# A minibinder for a ubiquinol-cytochrome c chaperone domain-containing protein

The target is a ubiquinol-cytochrome c chaperone domain-containing protein from an Alphaproteobacteria bacterium.

Target sequence: MVGSIIEFLKSPKTGPYPLFEAAVAASRNPIFYRDFEVPDTFDGRFDALLLHLWPIFRAIEKEEKLGQGLYDLTFKRMELALRETGVGDLAVGKQVRAMMQAFYGRLSTYTVCTNESQWREALRRNLYGTIKREDFSVPDGVVRYAIRLSQINMPLDDIKAGKFTYPAP

Starting binder: MNAAFFIKLRRRIASFAARYLSRRAARRIRKNNSDDDDARRKAERRARKNLRKFISALVQSLDRYDARTE

Predicted structure:
Amino acid sequence: MVGSIIEFLKSPKTGPYPLFEAAVAASRNPIFYRDFEVPDTFDGRFDALLLHLWPIFRAIEKEEKLGQGLYDLTFKRMELALRETGVGDLAVGKQVRAMMQAFYGRLSTYTVCTNESQWREALRRNLYGTIKREDFSVPDGVVRYAIRLSQINMPLDDIKAGKFTYPAP
Amino acid sequence: MNAAFFIKLRRRIASFAARYLSRRAARRIRKNNSDDDDARRKAERRARKNLRKFISALVQSLDRYDARTE
């Protein structure tokens, strides 16, 4: 597919790249780590990213090439991020495999949530799973936000053009 | 109603895993390109075992979530 010269001189404007970057940008909002108490660790940042990728994957379910491309891009970027933290070549493969399994489990769980109680339990396990305190309570704000994510309904043609907009957290 | 989503997610994971793990194994085998055929065969067996373990774990996870929604 031939793009314009401007497209080659800037970040890709179509395909999975702008969708992935939208999810990354949304997941980096400080509110998740400061106010919503998501652990500001590699694991917490990964889990926040998966929460934001979920509505995109749901929206492009029938787009075979775009969906595979977004998955591939996500995990190529996760490998890069692991190597930047100093994880060696021997260990990085094992960790990427574990993250692929976590990806399925987390997105599958979000897909079947239909009420606040189910969302609260899903978020406790999938976003706050590294918090060991049994008395930790998932902040109400993040539960309401996840429900807003579940209600996103954007035109598919806009998404295929690289546009995905998140509600305020 | 979610069966198509889970099937497609599974396919995306399996497709990436097959390509990614195979490429990494091949690169590692080439990097360790001694004349030792036994070492090369061990590396190939390990790569196949790791892929089988991943697929088995994936199937097990899917059994927990979705045989009922086909």

Every structure and binding outcome here is computed rather than measured.

## The binder's aromatic contacts

We begin with the binder mutations F5Y+F54L, which are predicted to weaken binding greatly. F5, in the binder's first helix, lies against target F57, R58, E61 and T111, while F54, in the second, meets target R97 and M100. The variant cannot be placed reliably, so we cannot tell whether the added hydroxyl or the lost ring matters more. The starting design remains the running best.

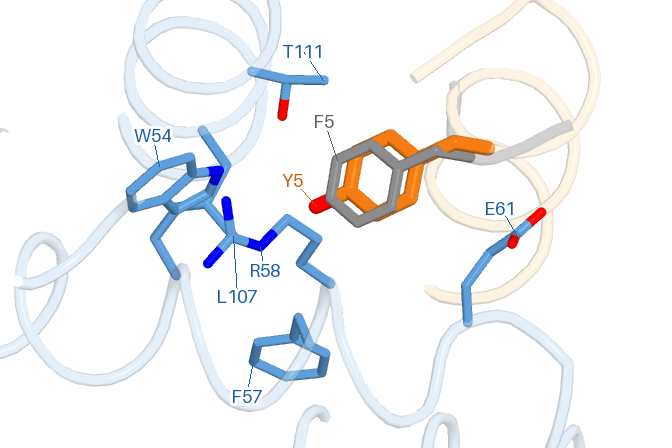
F5Y near target F57, R58, E61 and T111, with the old side chain gray, the new one orange and target residues blue. In every panel, a dashed line is a polar contact in that particular model; the description keeps to bonds found in a majority of the models.

With F16Q+R19Y, predicted affinity falls sharply. In the first helix, F16 sits among target Y71, D72, F75 and M100, and R19 forms a salt bridge with target D72. No dependable complex emerges, plausibly because a hydrophobic contact and a charge pair go at once.

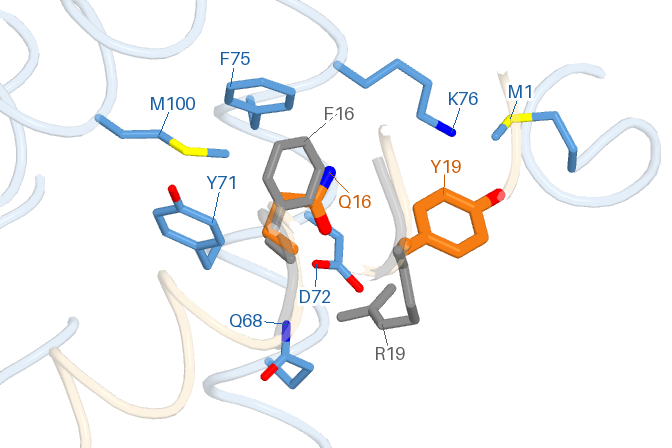
F16Q+R19Y beside target Y71, D72, F75 and M100.

F5R+S15T is expected to reduce affinity. Of the old ring's partners, the arginine keeps only target T111, and the backbone hydrogen bond from this position to target E61 disappears. Binder T15 leans more fully on target Q68 than serine does, but apparently not enough to compensate.

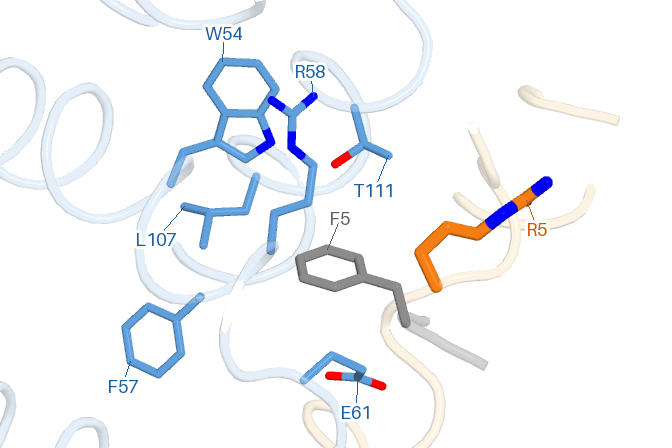
F5R near target F57, R58, E61 and T111.

A4P+F5S is predicted to diminish binding severely. Binder A4 only grazes target E61, but proline could disturb the start of the helix, and serine is too small to cover the surface under F5. Either might explain why the variant's placement is uncertain.

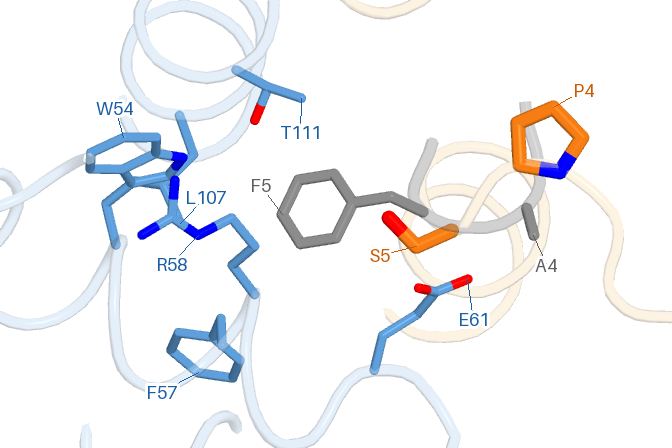
A4P+F5S laid onto the earlier design's pose, near target F57, E61 and T111.

Predicted affinity also decreases with F5H+R28F. Histidine retains target E61 and T111 but loses F57 and R58. Farther along the helix, F28 gives up the salt bridge to target D89 and finds no stable partner. New contacts from the binder's second helix to target R97 and M100 do not seem to offset these losses.

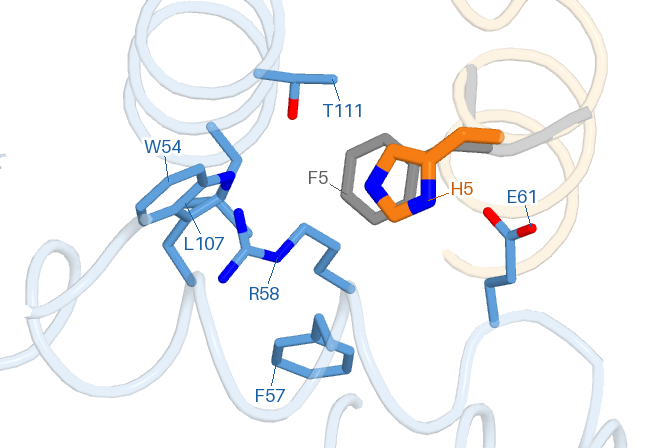
F5H beside target F57, R58, E61 and T111.

## The first helix against target F57 to Y71

F5Y+R12S is expected to reduce affinity substantially. Binder R12 stretches along target G67, Q68 and Y71 and hydrogen-bonds to the backbone of target E61, a reach serine lacks. The pose becomes unreliable, as in the earlier variant containing F5Y, so we cannot blame serine alone.

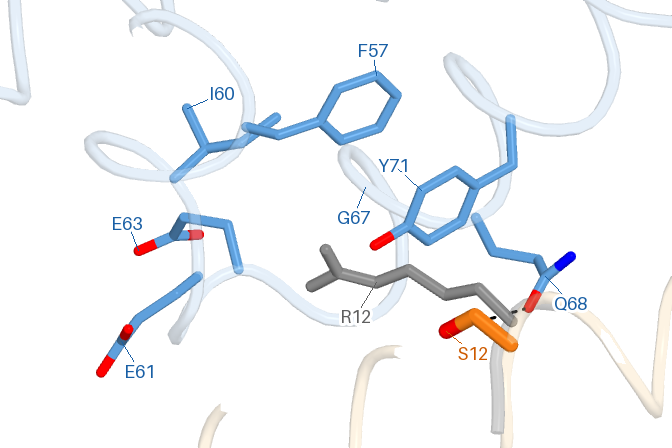
R12S near target E61, G67, Q68 and Y71.

K8F is predicted to strengthen binding. The lysine touches target E61 and forms a salt bridge with E64; the phenylalanine instead nestles against target F57, I60, E61 and G67. Binder F5 and L9 also gain contacts with target W54 and L107, respectively, although hydrogen bonds to target E61 are lost. Burying this partly hydrophobic patch seems worth more than the charge pair. This variant becomes the running best.

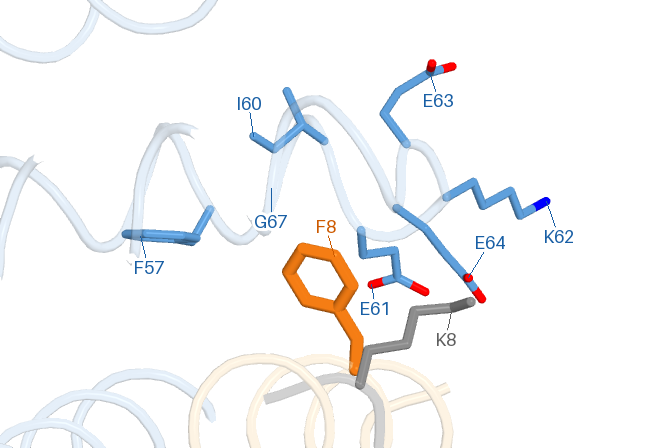
K8F among target F57, I60, E61, E64 and G67.

Add F6I+R12E, and predicted affinity falls steeply. Binder F6 rests on target S108 and T111, while R12 now hydrogen-bonds to target Q68. The model finds no convincing arrangement. Glutamate may be unwelcome near acidic target E64, and isoleucine lacks the broad face of a ring.

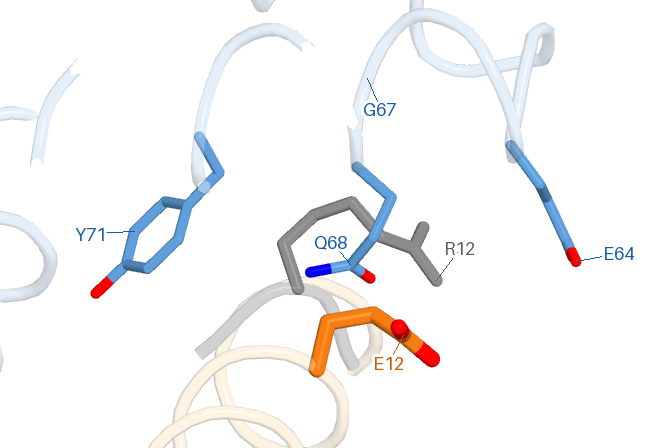
R12E laid onto the earlier design's pose, near target E64, Q68 and Y71.

## The N-terminal loop and position 12

N2S leaves predicted affinity essentially unchanged. In the binder's opening loop, asparagine rests against target T111, which the shorter serine only brushes. That contact appears to contribute little, and we keep the running best.

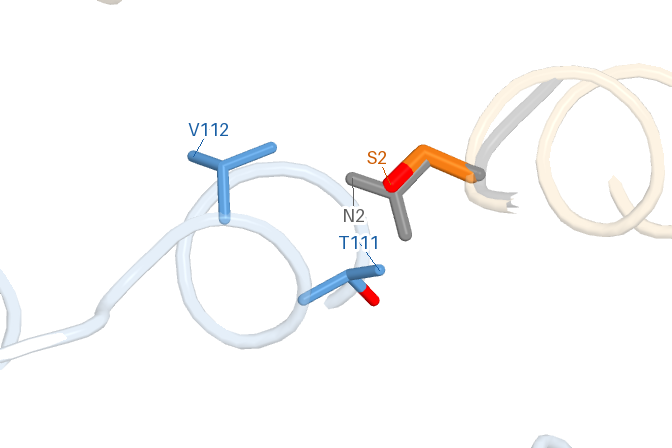
N2S beside target T111 and V112.

R12L likewise makes little difference to predicted binding. Leucine loses the side-chain hydrogen bond to target Q68, but keeps the backbone one, still covers target G67, Q68 and Y71, and adds F57. Positive charge therefore seems dispensable here if the side chain supplies enough nonpolar surface. R12 stays in the running best.

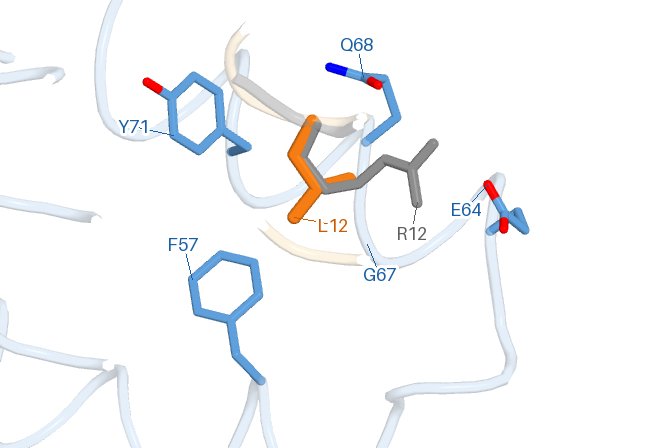
R12L among target F57, G67, Q68 and Y71.

## The second helix and the target's R97–Q101 surface

F54Q+S61A is predicted to boost binding. Binder Q54 keeps contact with target R97 while letting go of M100, and binder A61 settles against target Q101, which serine scarcely reaches. Alanine's closer fit and its preference for helices may help, though we cannot separate the mutations. A ring at position 54 is evidently optional in this setting. Both mutations join K8F in the running best.

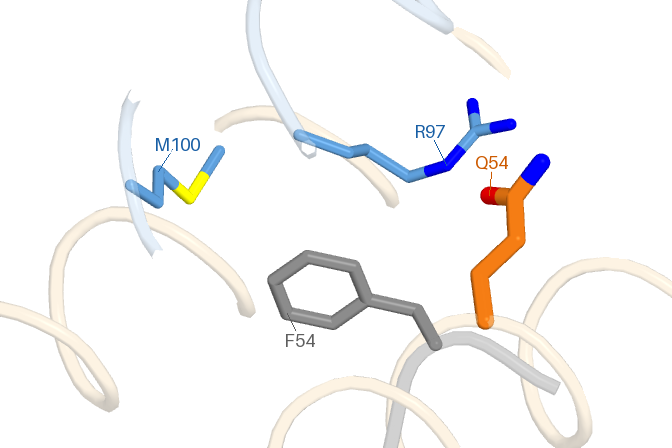
F54Q beside target R97 and M100.

## Contacts along both helices

R12P+R24L is predicted to weaken binding drastically. In the running best, binder R12 pairs with target E64, and R24 makes a salt bridge and a hydrogen bond with target D89. No trustworthy pose results. Proline probably disrupts the first helix, while leucine cannot reproduce the polar bonds of R24.

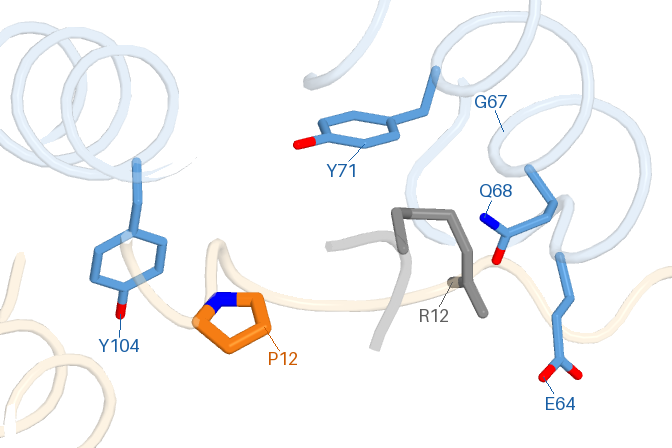
R12P laid onto the earlier design's pose, near target E64, Q68 and Y71.

For A61G+D66E, predicted affinity decreases. Binder G61 nearly loses touch with target Q101, whereas E66 preserves the aspartate's contact and hydrogen bond with target Y104. The missing methyl group and glycine's flexibility in the second helix are plausible causes, even though binder L58 and L62 now reach Q101.

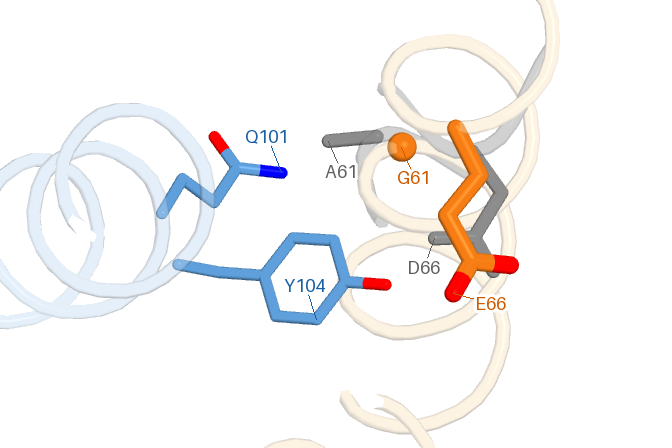
A61G+D66E near target Q101 and Y104.

F6Y+R10L is expected to reduce affinity by a wide margin. Binder Y6 keeps target S108 and T111 but loses V112, and L10 touches target Y104 just as arginine does. Farther away, binder Y20 loses its hydrogen bond to target E79, and binder L21 and R24 part from target R97 and G93. The helix may shift, but the local changes hardly explain so large an effect.

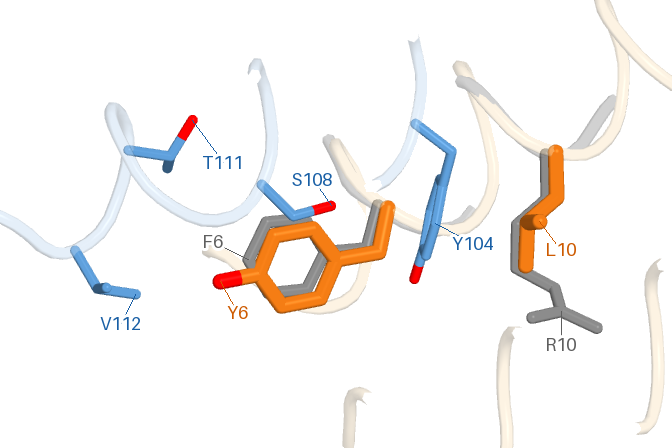
F6Y+R10L beside target Y104, S108, T111 and V112.

## The edges of the interface

With A4E, predicted affinity holds about steady. Where alanine makes only glancing contact, glutamate forms a salt bridge with target K62 but also approaches the negative charge of target E61. Attraction and repulsion may cancel, and the mutation is not carried forward.

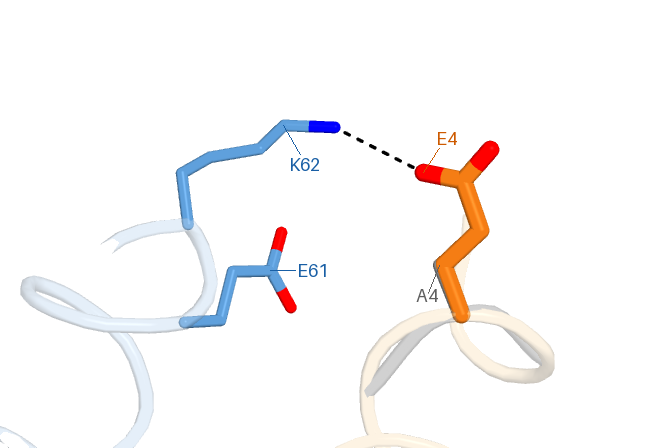
A4E near target E61 and K62.

Predicted affinity rises with R10K+T69L. Binder K10 maintains the contact with target Y104. At the end of the second helix, threonine only skims target V112, whereas leucine spreads across target S108, T109 and V112. This added nonpolar coverage is the likelier explanation, although neither mutation is tested alone. Both enter the running best.

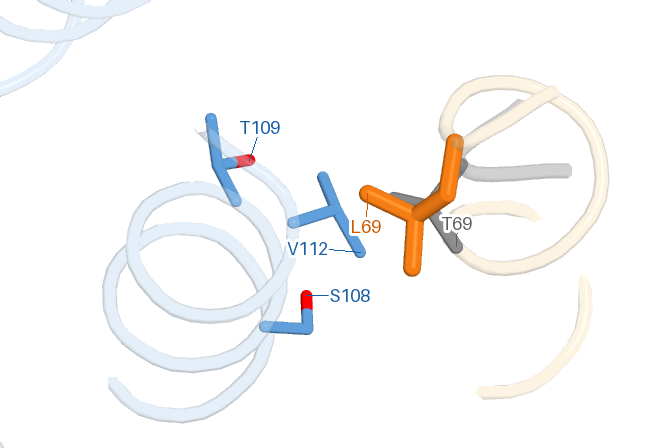
T69L against target S108, T109 and V112.

## The middle of the first helix

I13M+S15R is predicted to diminish binding. Binder I13 fits among the rings of target Y71, F103 and Y104; methionine keeps Y71 and reaches M100, but leaves F103 and Y104. Binder L9 also loses target F103. Although binder R15 makes fuller contact with target Q68, the looser fit in this aromatic cluster probably outweighs it.

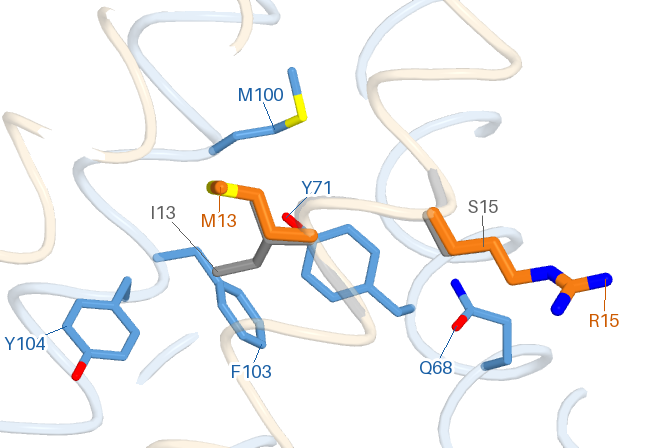
I13M+S15R near target Q68, Y71, M100, F103 and Y104.

Y20F+L21K brings a large fall in predicted affinity. Binder Y20 hydrogen-bonds to target E79 and lies against V96, while binder L21 rests on target R97. The variant's position is unresolved, but the chemistry suggests two problems: phenylalanine lacks the bonding hydroxyl, and lysine brings positive charge toward an arginine.

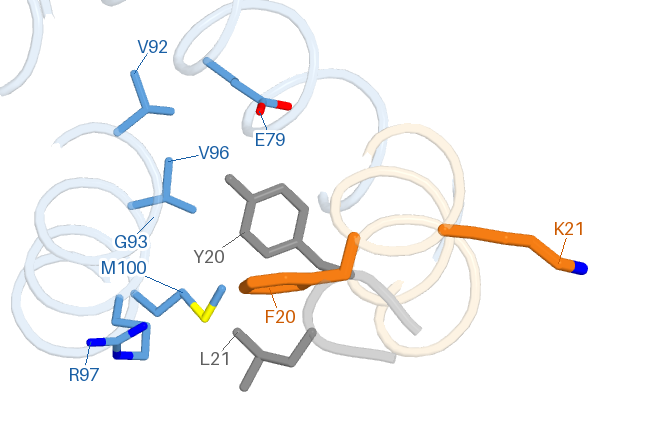
Y20F+L21K laid onto the earlier design's pose, near target E79, V96 and R97.

## The whole interface

The best design overall carries K8F+R10K+F54Q+S61A+T69L. Its modelled interface is confident, and its predicted affinity is much higher than that of the starting binder.

Final binder: MNAAFFIFLKRRIASFAARYLSRRAARRIRKNNSDDDDARRKAERRARKNLRKQISALVQALDRYDARLE

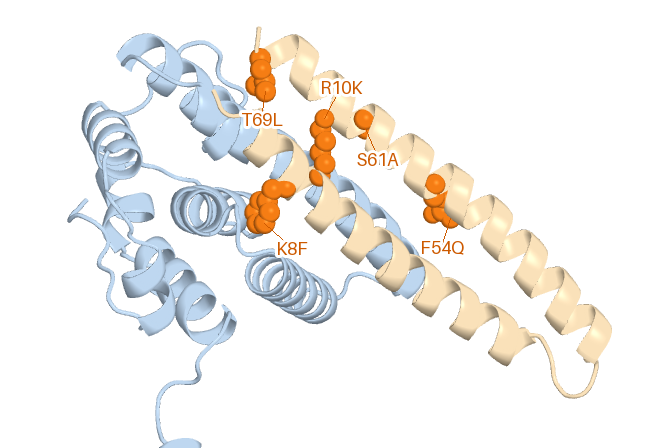
The final complex, with the target pale blue, the binder pale orange and side chains that differ from the start as orange spheres.

So what does this target want? The predictions favor a hydrophobic face along the binder's first helix. F5 and F8 cover the patch around target F57, and F6 lies by target S108 and T111. Binder L9, I13 and F16 fill the surface formed by target Y71, F75, M100, F103 and Y104. Position 12 accepts arginine or leucine, suggesting that coverage matters more there than charge.

Farther along, the favored designs keep polar partners for the target's acidic residues: binder R19 for target D72, Y20 for E79, and R24 and R28 for D89. On the second helix, they place alanine at position 61 against target Q101, aspartate at 66 to hydrogen-bond with target Y104, and leucine at 69 beside target V112. Binder positions 2 and 4 seem to offer little gain.

The predictions argue against replacing binder F5, F6, I13 or F16, removing those polar partners, or putting proline or glycine into the helices. These cautions come from paired mutations, so each is provisional. The clearest single lesson is K8F, where trading a salt bridge for a well-fitted hydrophobic ring is predicted to strengthen binding.